Designing a minibinder against MsrB

The target is peptide methionine sulfoxide reductase MsrB: MARSSEEWKDKVKDKLDANQMNVCFGAGTEPPFTGKYWDHHEKGHYECTVCGQNLFDSNTKYDSGSGWPSFYDVVEKSNLKLEEDLSLGMRRVEVLCSNCGSHLGHVFEDGPQPTGLRYCINSASLQFVAEDGTRDEAEGGEGQEDTTSEGGQGSGGEY

The starting minibinder is: QERELTKEEIREFFKEVYRKHPELMPEIIEIHERGKPGSFAEFFLEYQPEELRELYREFLRRRQ

Backbone model:
């Protein structure tokens, strides 16, 4: 095992805000419609915000109406790790980054063609990279000085 | 009675709900994970718990 989840957590704790840390390492789910990418339509790709592994291409992103970014395919299946989750009396399949173990979200079988899949992913787990290599590091910036409550967590920014 | 919210208003609403009523988030998340049929206003009013619907109506009143 190259680097454990605890090693990744320590490595990024000064870069990620509380919401990102809760989602990625606490398996939290950001509130719907609050993240950076549910209504984001720029061309490029989405990396794991913890380790930088390429996860999704904008060409597979679509508007599901769920309130989270949704993709019908992953760039490479081996870049994800899937785990069955039977909690809450429901069968869900959790999606994790295969490199760092970061929680990304869940996959459902109600997506569009050609795959029929919907990867429903927390914005807090992703970092967008535009076609020209530009990263939107400027923060989404809301998480910098947050004092928000916990739970499913949402905005790290105040106000 | 309900107008469509802008994307910015939707974001503001759910940020406010999370801040003030985090105990509602598990149910909200479960419902939204299933996807949304129809318009946001119709889905919101038909499928959300009554407490969230009241918060939504209150939010709209404050923005009149």
């Amino acid at each position: 095992m190259a680097r454990s989840s605890e090693e990744w957590k320590d490595k990024v704790k000064d870069k990620l805000d509380a919401n990102q840390m809760n989602v990625c390492f606490g398996a939290g789910t950001e509130p719907p419609f609050t993240g950076k990418y549910w209504d984001h339509h720029e061309k490029g790709h989405y990396e794991c915000t913890v380790c930088g592994q390429n996860l999704f291409d904008s060409n597979t992103k679509y508007d599901s109406g769920s309130g989270w970014p949704s993709f019908y395919d992953v760039v490479e299946k081996s870049n994800l790790k899937l785990e069955e989750d039977l909690s809450l009396g429901m069968r869900r399949v959790e999606v994790l980054c295969s490199n760092c173990g970061s929680h990304l979200g869940h996959v459902f079988e109600d997506g569009p063609q050609p795959t029929g899949l919907r990867y429903c992913i927390n914005s807090a787990s992703l970092q967008f990279v535009a076609e020209d290599g530009t990263r939107d590091e400027a923060e989404g910036g809301e998480g910098q000085e947050d004092t928000t409550s916990e739970g499913g967590q949402g905005s790290g920014g105040e106000y | 009675q309900e107008r469509e919210l802008t994307k910015e208003e939707i974001r503001e609403f759910f940020k406010e709900v999370y801040r003030k009523h985090p105990e509602l988030m598990p149910e909200i998340i479960e419902i939204h994970e299933r996807g949304k049929p129809g318009s946001f206003a119709e889905f919101f009013l038909e499928y959300q718990p009554e407490e969230l619907r009241e918060l939504y109506r209150e939010f709209l009143r404050r923005r009149q």

Nothing here has been measured, and every structure and effect on binding is a model's prediction.

Q: What does K7E+F14N do to the starting binder?

A: It is predicted to destabilize the complex severely. In the binder's first helix, K7 lies against target W38 and D39, and F14 against target P32 and F33. The variant cannot be placed reliably. Charge repulsion near D39 and the loss of a hydrophobic ring are both plausible causes.

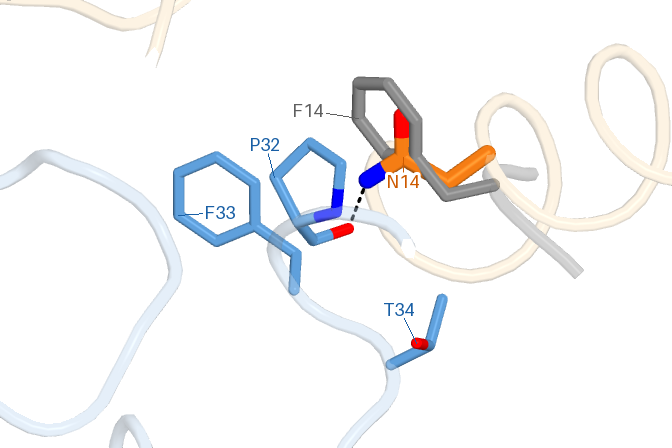
F14N beside target P32, F33 and T34, with the old side chain gray, the new one orange and target residues blue. Throughout, dashed lines are the polar contacts of just the one model drawn; the discussion ignores those that don't recur across predictions.

Q: How does Y18F+I29L fare?

A: Predicted affinity is lower. Binder Y18 originally meets target P31, while I29, in the second helix, meets target T29 and W68. Both changes are conservative, yet the binding position becomes uncertain, so neither can be singled out.

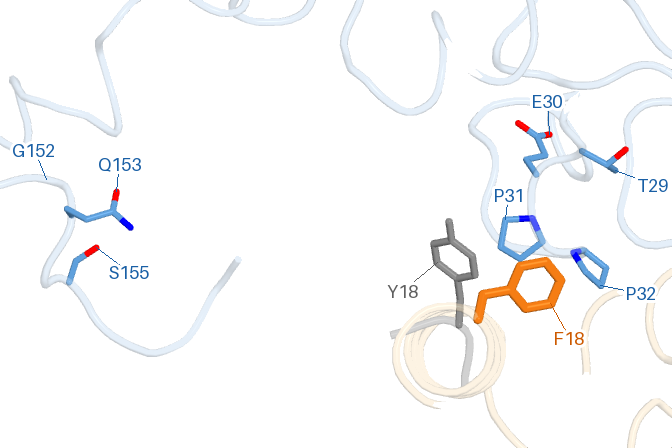
Y18F near target T29, E30, P31 and P32.

Q: What about E30Y+E33V in the second helix?

A: The pair is computed to be unfavorable. Binder position 30 still touches target M90. V33 keeps target F108 and the backbone hydrogen bond to target R118, but trades target W68 for M90 and loses the salt bridge to target R92. That lost charge pair may outweigh the added nonpolar contact.

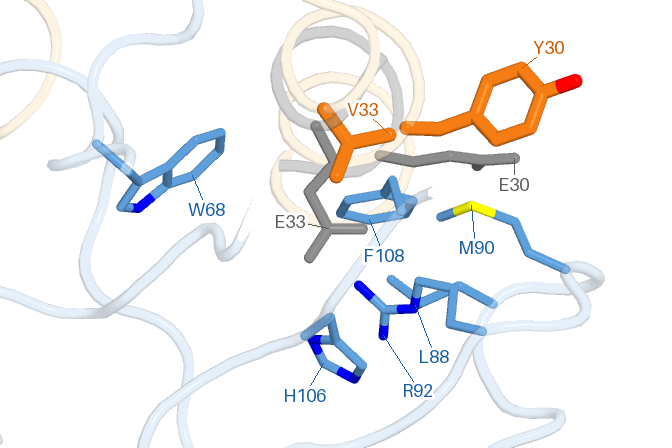
E30Y+E33V among target W68, M90, R92 and F108.

Q: What follows from E33D+R34I?

A: Predicted affinity falls sharply, and the starting design remains the current lead. No dependable arrangement emerges for the variant. Aspartate may be too short to reproduce the fit of E33 against target W68, R92 and F108, but binder R34, which grazes target D110 and R118, also changes.

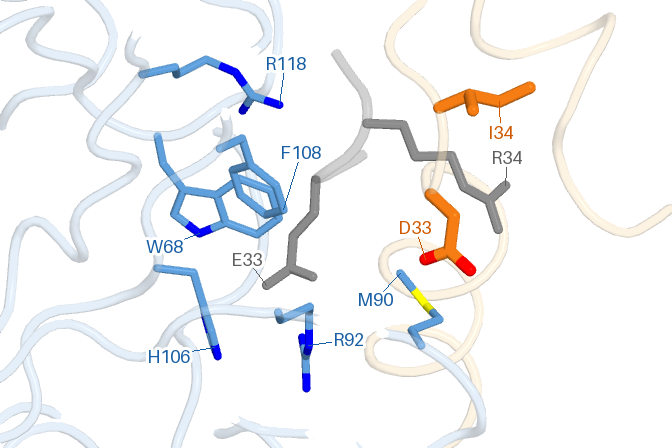
E33D+R34I laid onto the earlier design's pose, near target W68, R92, F108 and R118.

Q: How does the complex respond to Y18L+I28E?

A: It is predicted to be less stable. L18 still reaches target P31, but E28 leaves target P32 and only brushes target W68 and R92. The binder shifts, and its F14 and H32 also lose P32, although M25 gains it. A carboxylate probably suits this proline surface less well than isoleucine does.

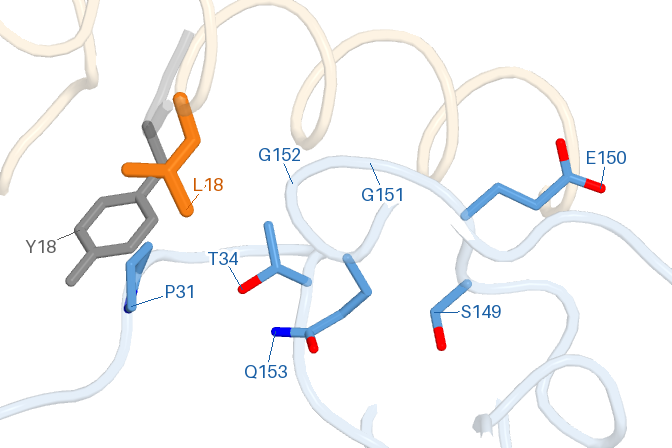
Y18L near target P31 and T34.

Q: What happens with H32F+F40P?

A: The pair is predicted to stabilize the complex and becomes the current lead. Binder F32 sits against target P32, F33 and W68, as histidine did, and P40 in the third helix retains contact with target F33. Phenylalanine may match these nonpolar rings better than histidine, though its effect cannot be separated from the proline's.

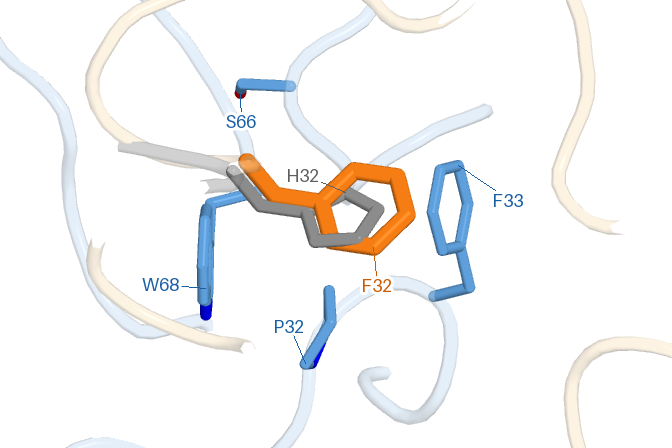
H32F among target P32, F33, S66 and W68.

Q: What does K15L+Y18E do on that background?

A: Predicted affinity is higher, and both changes are carried forward. L15 takes over lysine's contact with target T34, perhaps suiting its methyl group. E18 keeps target P31 and adds a hydrogen bond to Y159 at the target's very end. Either change could be responsible.

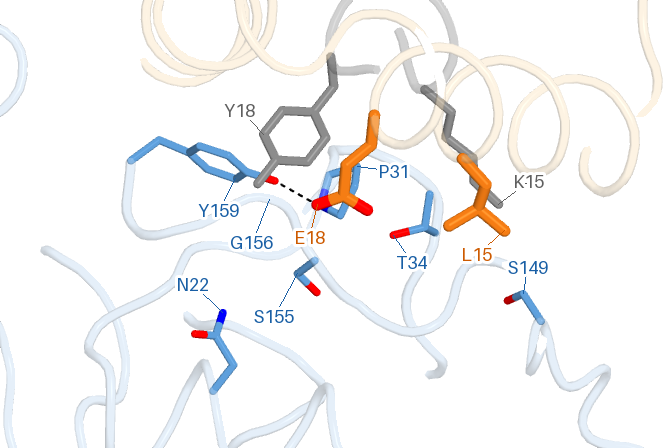
K15L+Y18E near target P31, T34 and Y159.

Q: And L15F+F32L?

A: Predicted affinity is essentially unchanged, so the current lead stays. F15 still meets target T34, and L32 keeps target P32, F33, S66 and W68, although binder I28 loses P32. Binder position 32 apparently does not require an aromatic ring.

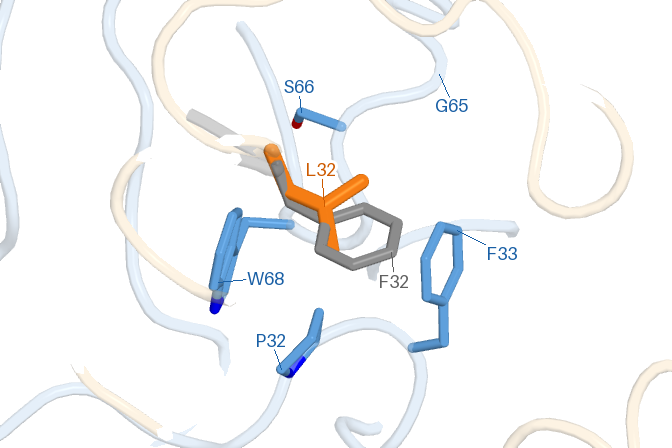
F32L among target P32, F33, S66 and W68.

Q: Where does E18Q+P40K leave the design?

A: It is computed to be about neutral and is not kept. Q18 holds target P31 but loses target Y159, while K40 gives up target F33 without finding a lasting partner. This suggests that neither lost contact is essential.

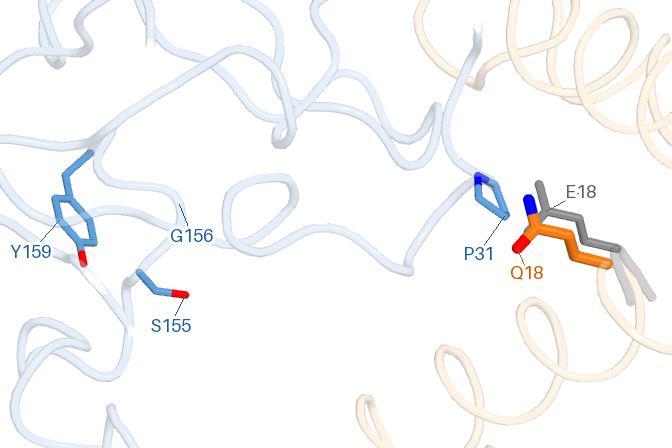
E18Q near target P31 and Y159.

Q: What is the effect of E18N+E30R?

A: Predicted stability holds level, and the current lead stands. N18 also keeps target P31 without Y159. R30 lies against target M90 as glutamate did, so that contact probably depends on the side chain's carbons more than its charge.

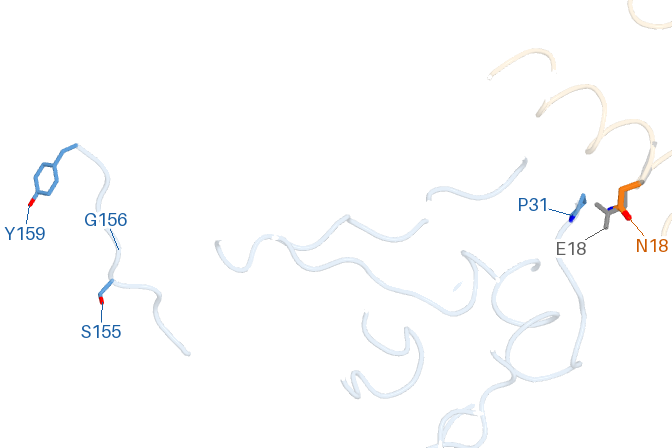
E18N near target P31 and Y159.

Q: How does E18Q+M25F compare?

A: It is predicted to destabilize the complex. Both positions keep target P31 and lose target Y159, and the binder moves, with its I29 exchanging target W68 for L88. Since E18Q was tolerated in another pair, suspicion falls on the rigid, bulky ring at position 25.

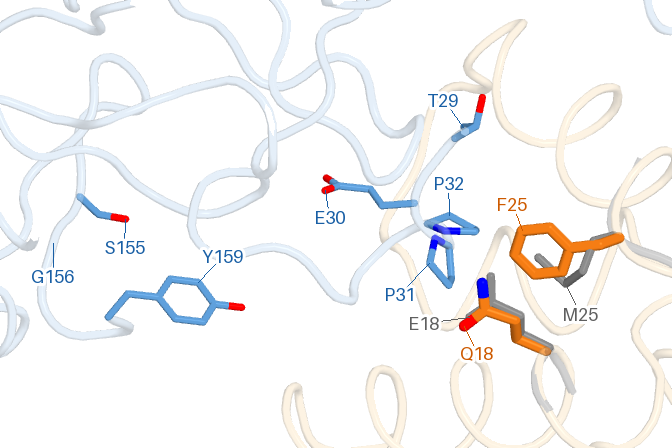
E18Q+M25F near target T29, P31, P32 and Y159.

Q: What does G38K, in a binder loop, do alone?

A: Predicted affinity is much higher, making this the current lead. Glycine has no persistent target contact, and lysine only skims target G65. The gain belongs to this change, but the contacts do not explain its size.

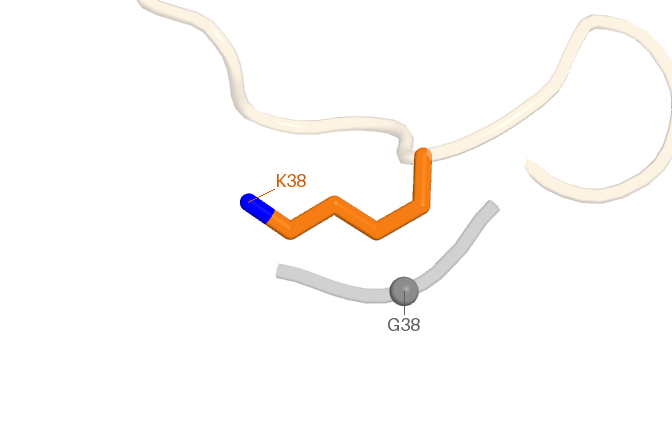
G38K, with no target residue close enough to be drawn.

Q: What about P40F, which restores the starting residue?

A: It is computed to be strongly unfavorable. Proline rests against target F33, whereas phenylalanine now hardly reaches it. Because lysine lost that contact in an earlier pair without evident cost, the trouble may lie in the ring's bulk or in local backbone shape.

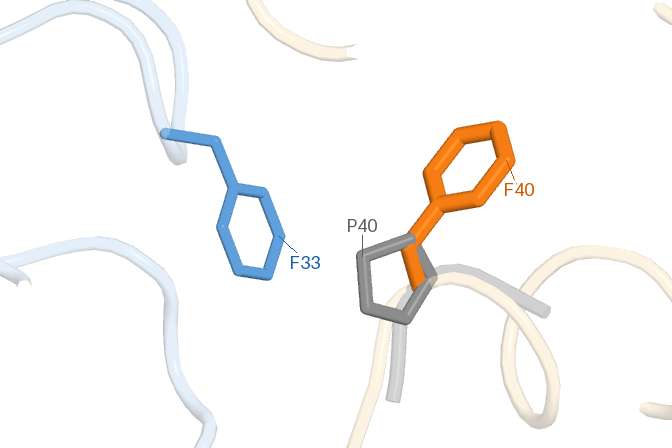
P40F beside target F33.

Q: How does I10M+F43I turn out?

A: Predicted affinity is far lower. M10 keeps target F33 and adds target W38, while binder position 43, in the third helix, has no regular target partner before or after. The contacts do not account for the drop, and F43 may instead support the binder's own fold.

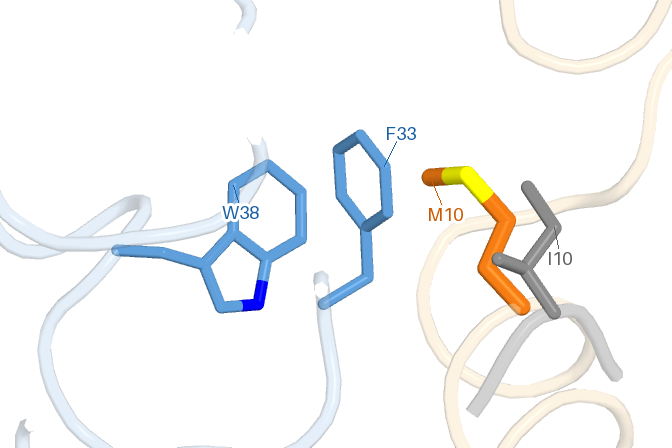
I10M beside target F33 and W38.

Q: What comes of L45E, also in the third helix?

A: Computed affinity stays about the same, and the change is not adopted. Neither side chain engages the target consistently, which fits a position that tolerates added charge.

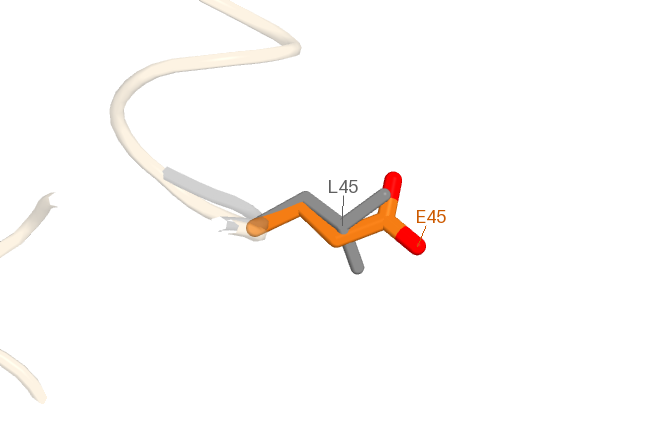
L45E, with the old binder laid onto the new pose and no target residue near enough to draw.

Q: What does F14L+E33D bring?

A: The pair is predicted to destabilize the complex greatly. L14 retains target P32 but loses target F33. D33 preserves the salt bridge to target R92 and the backbone hydrogen bond to target R118, yet trades target W68 for M90. Keeping the charge pair seems insufficient when these aromatic contacts go, though either change may dominate.

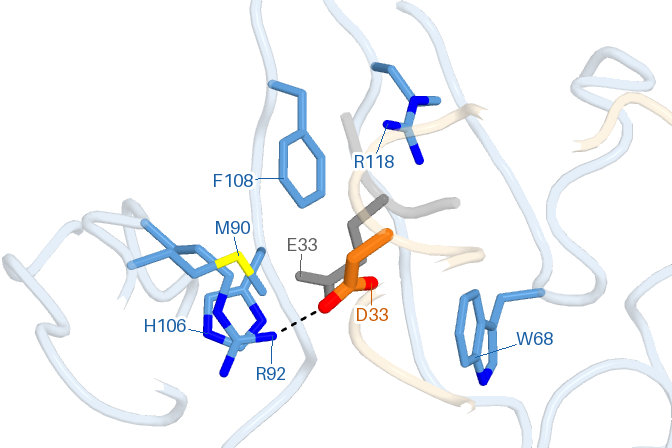
E33D among target W68, M90, R92, F108 and R118.

Q: What happens with I10M+R34E?

A: The result is computed to be roughly neutral, leaving the current lead in place. M10 again adds target W38, and E34 stays at the fringe of target M90, D110 and R118, like arginine. Tolerance of I10M here points toward F43I as the cause of the earlier loss.

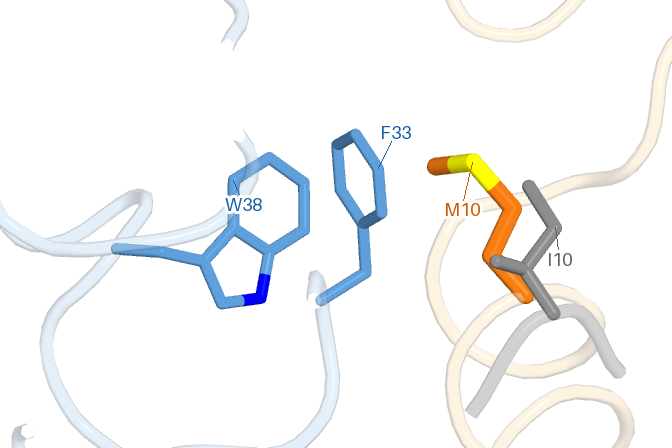
I10M with target F33 and W38.

Q: How does F32Y+P40I fare?

A: Predicted affinity is lower, and the pair is dropped. Y32 keeps target P32, F33 and W68 but loses S66. Binder I40 scarcely meets target F33, and binder I28 slips off target P32. A hydroxyl among nonpolar rings could be costly, as could removing the proline.

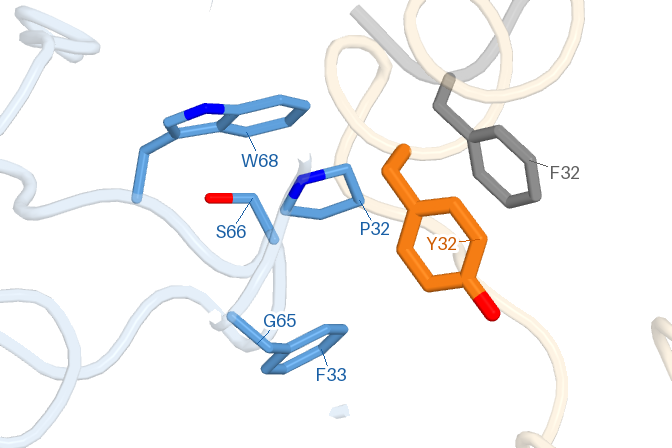
F32Y among target P32, F33, S66 and W68.

The best design overall carries K15L+Y18E+H32F+G38K+F40P, with a confidently modelled interface and much higher predicted affinity than the start. Its sequence is: QERELTKEEIREFFLEVERKHPELMPEIIEIFERGKPKSPAEFFLEYQPEELRELYREFLRRRQ

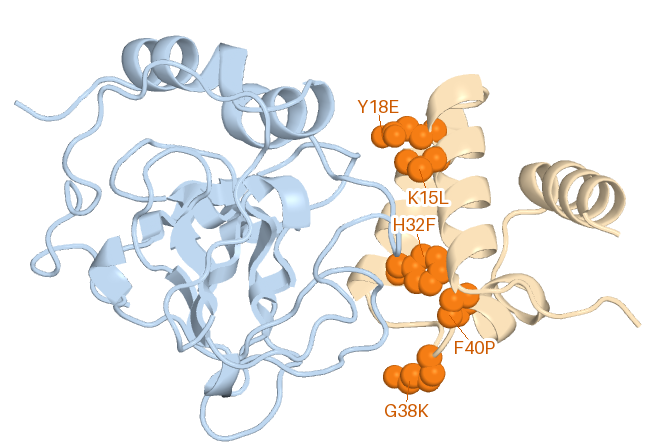
The whole final complex, with the target pale blue, the binder pale orange and side chains that differ from the start as orange spheres.

The predictions favor a binder that covers target P31, P32, F33 and W68 with nonpolar side chains, here I10, F14, M25, I28, I29 and F32. Methionine at 10 and leucine at 32 appear acceptable. They also favor glutamate at binder position 33, which combines a salt bridge to target R92 with contact to target W68 and F108. Along the first helix, binder K7 pairs with target D39, while R11 and L15 meet target T34.

Lysine at binder position 38 and proline at 40 are favored for reasons the contacts leave open. Position 18 accepts several polar residues, and its hydrogen bond to target Y159, absent from the final model, looks dispensable. Positions 30, 34 and 45 appear tolerant of altered charge.

The clearest thing to avoid is phenylalanine at binder position 40. With less certainty, because the changes came in pairs, the predictions also argue against shrinking F14, E33 or F43, placing acids at 7 or 28, and putting phenylalanine at 25 or tyrosine at 32.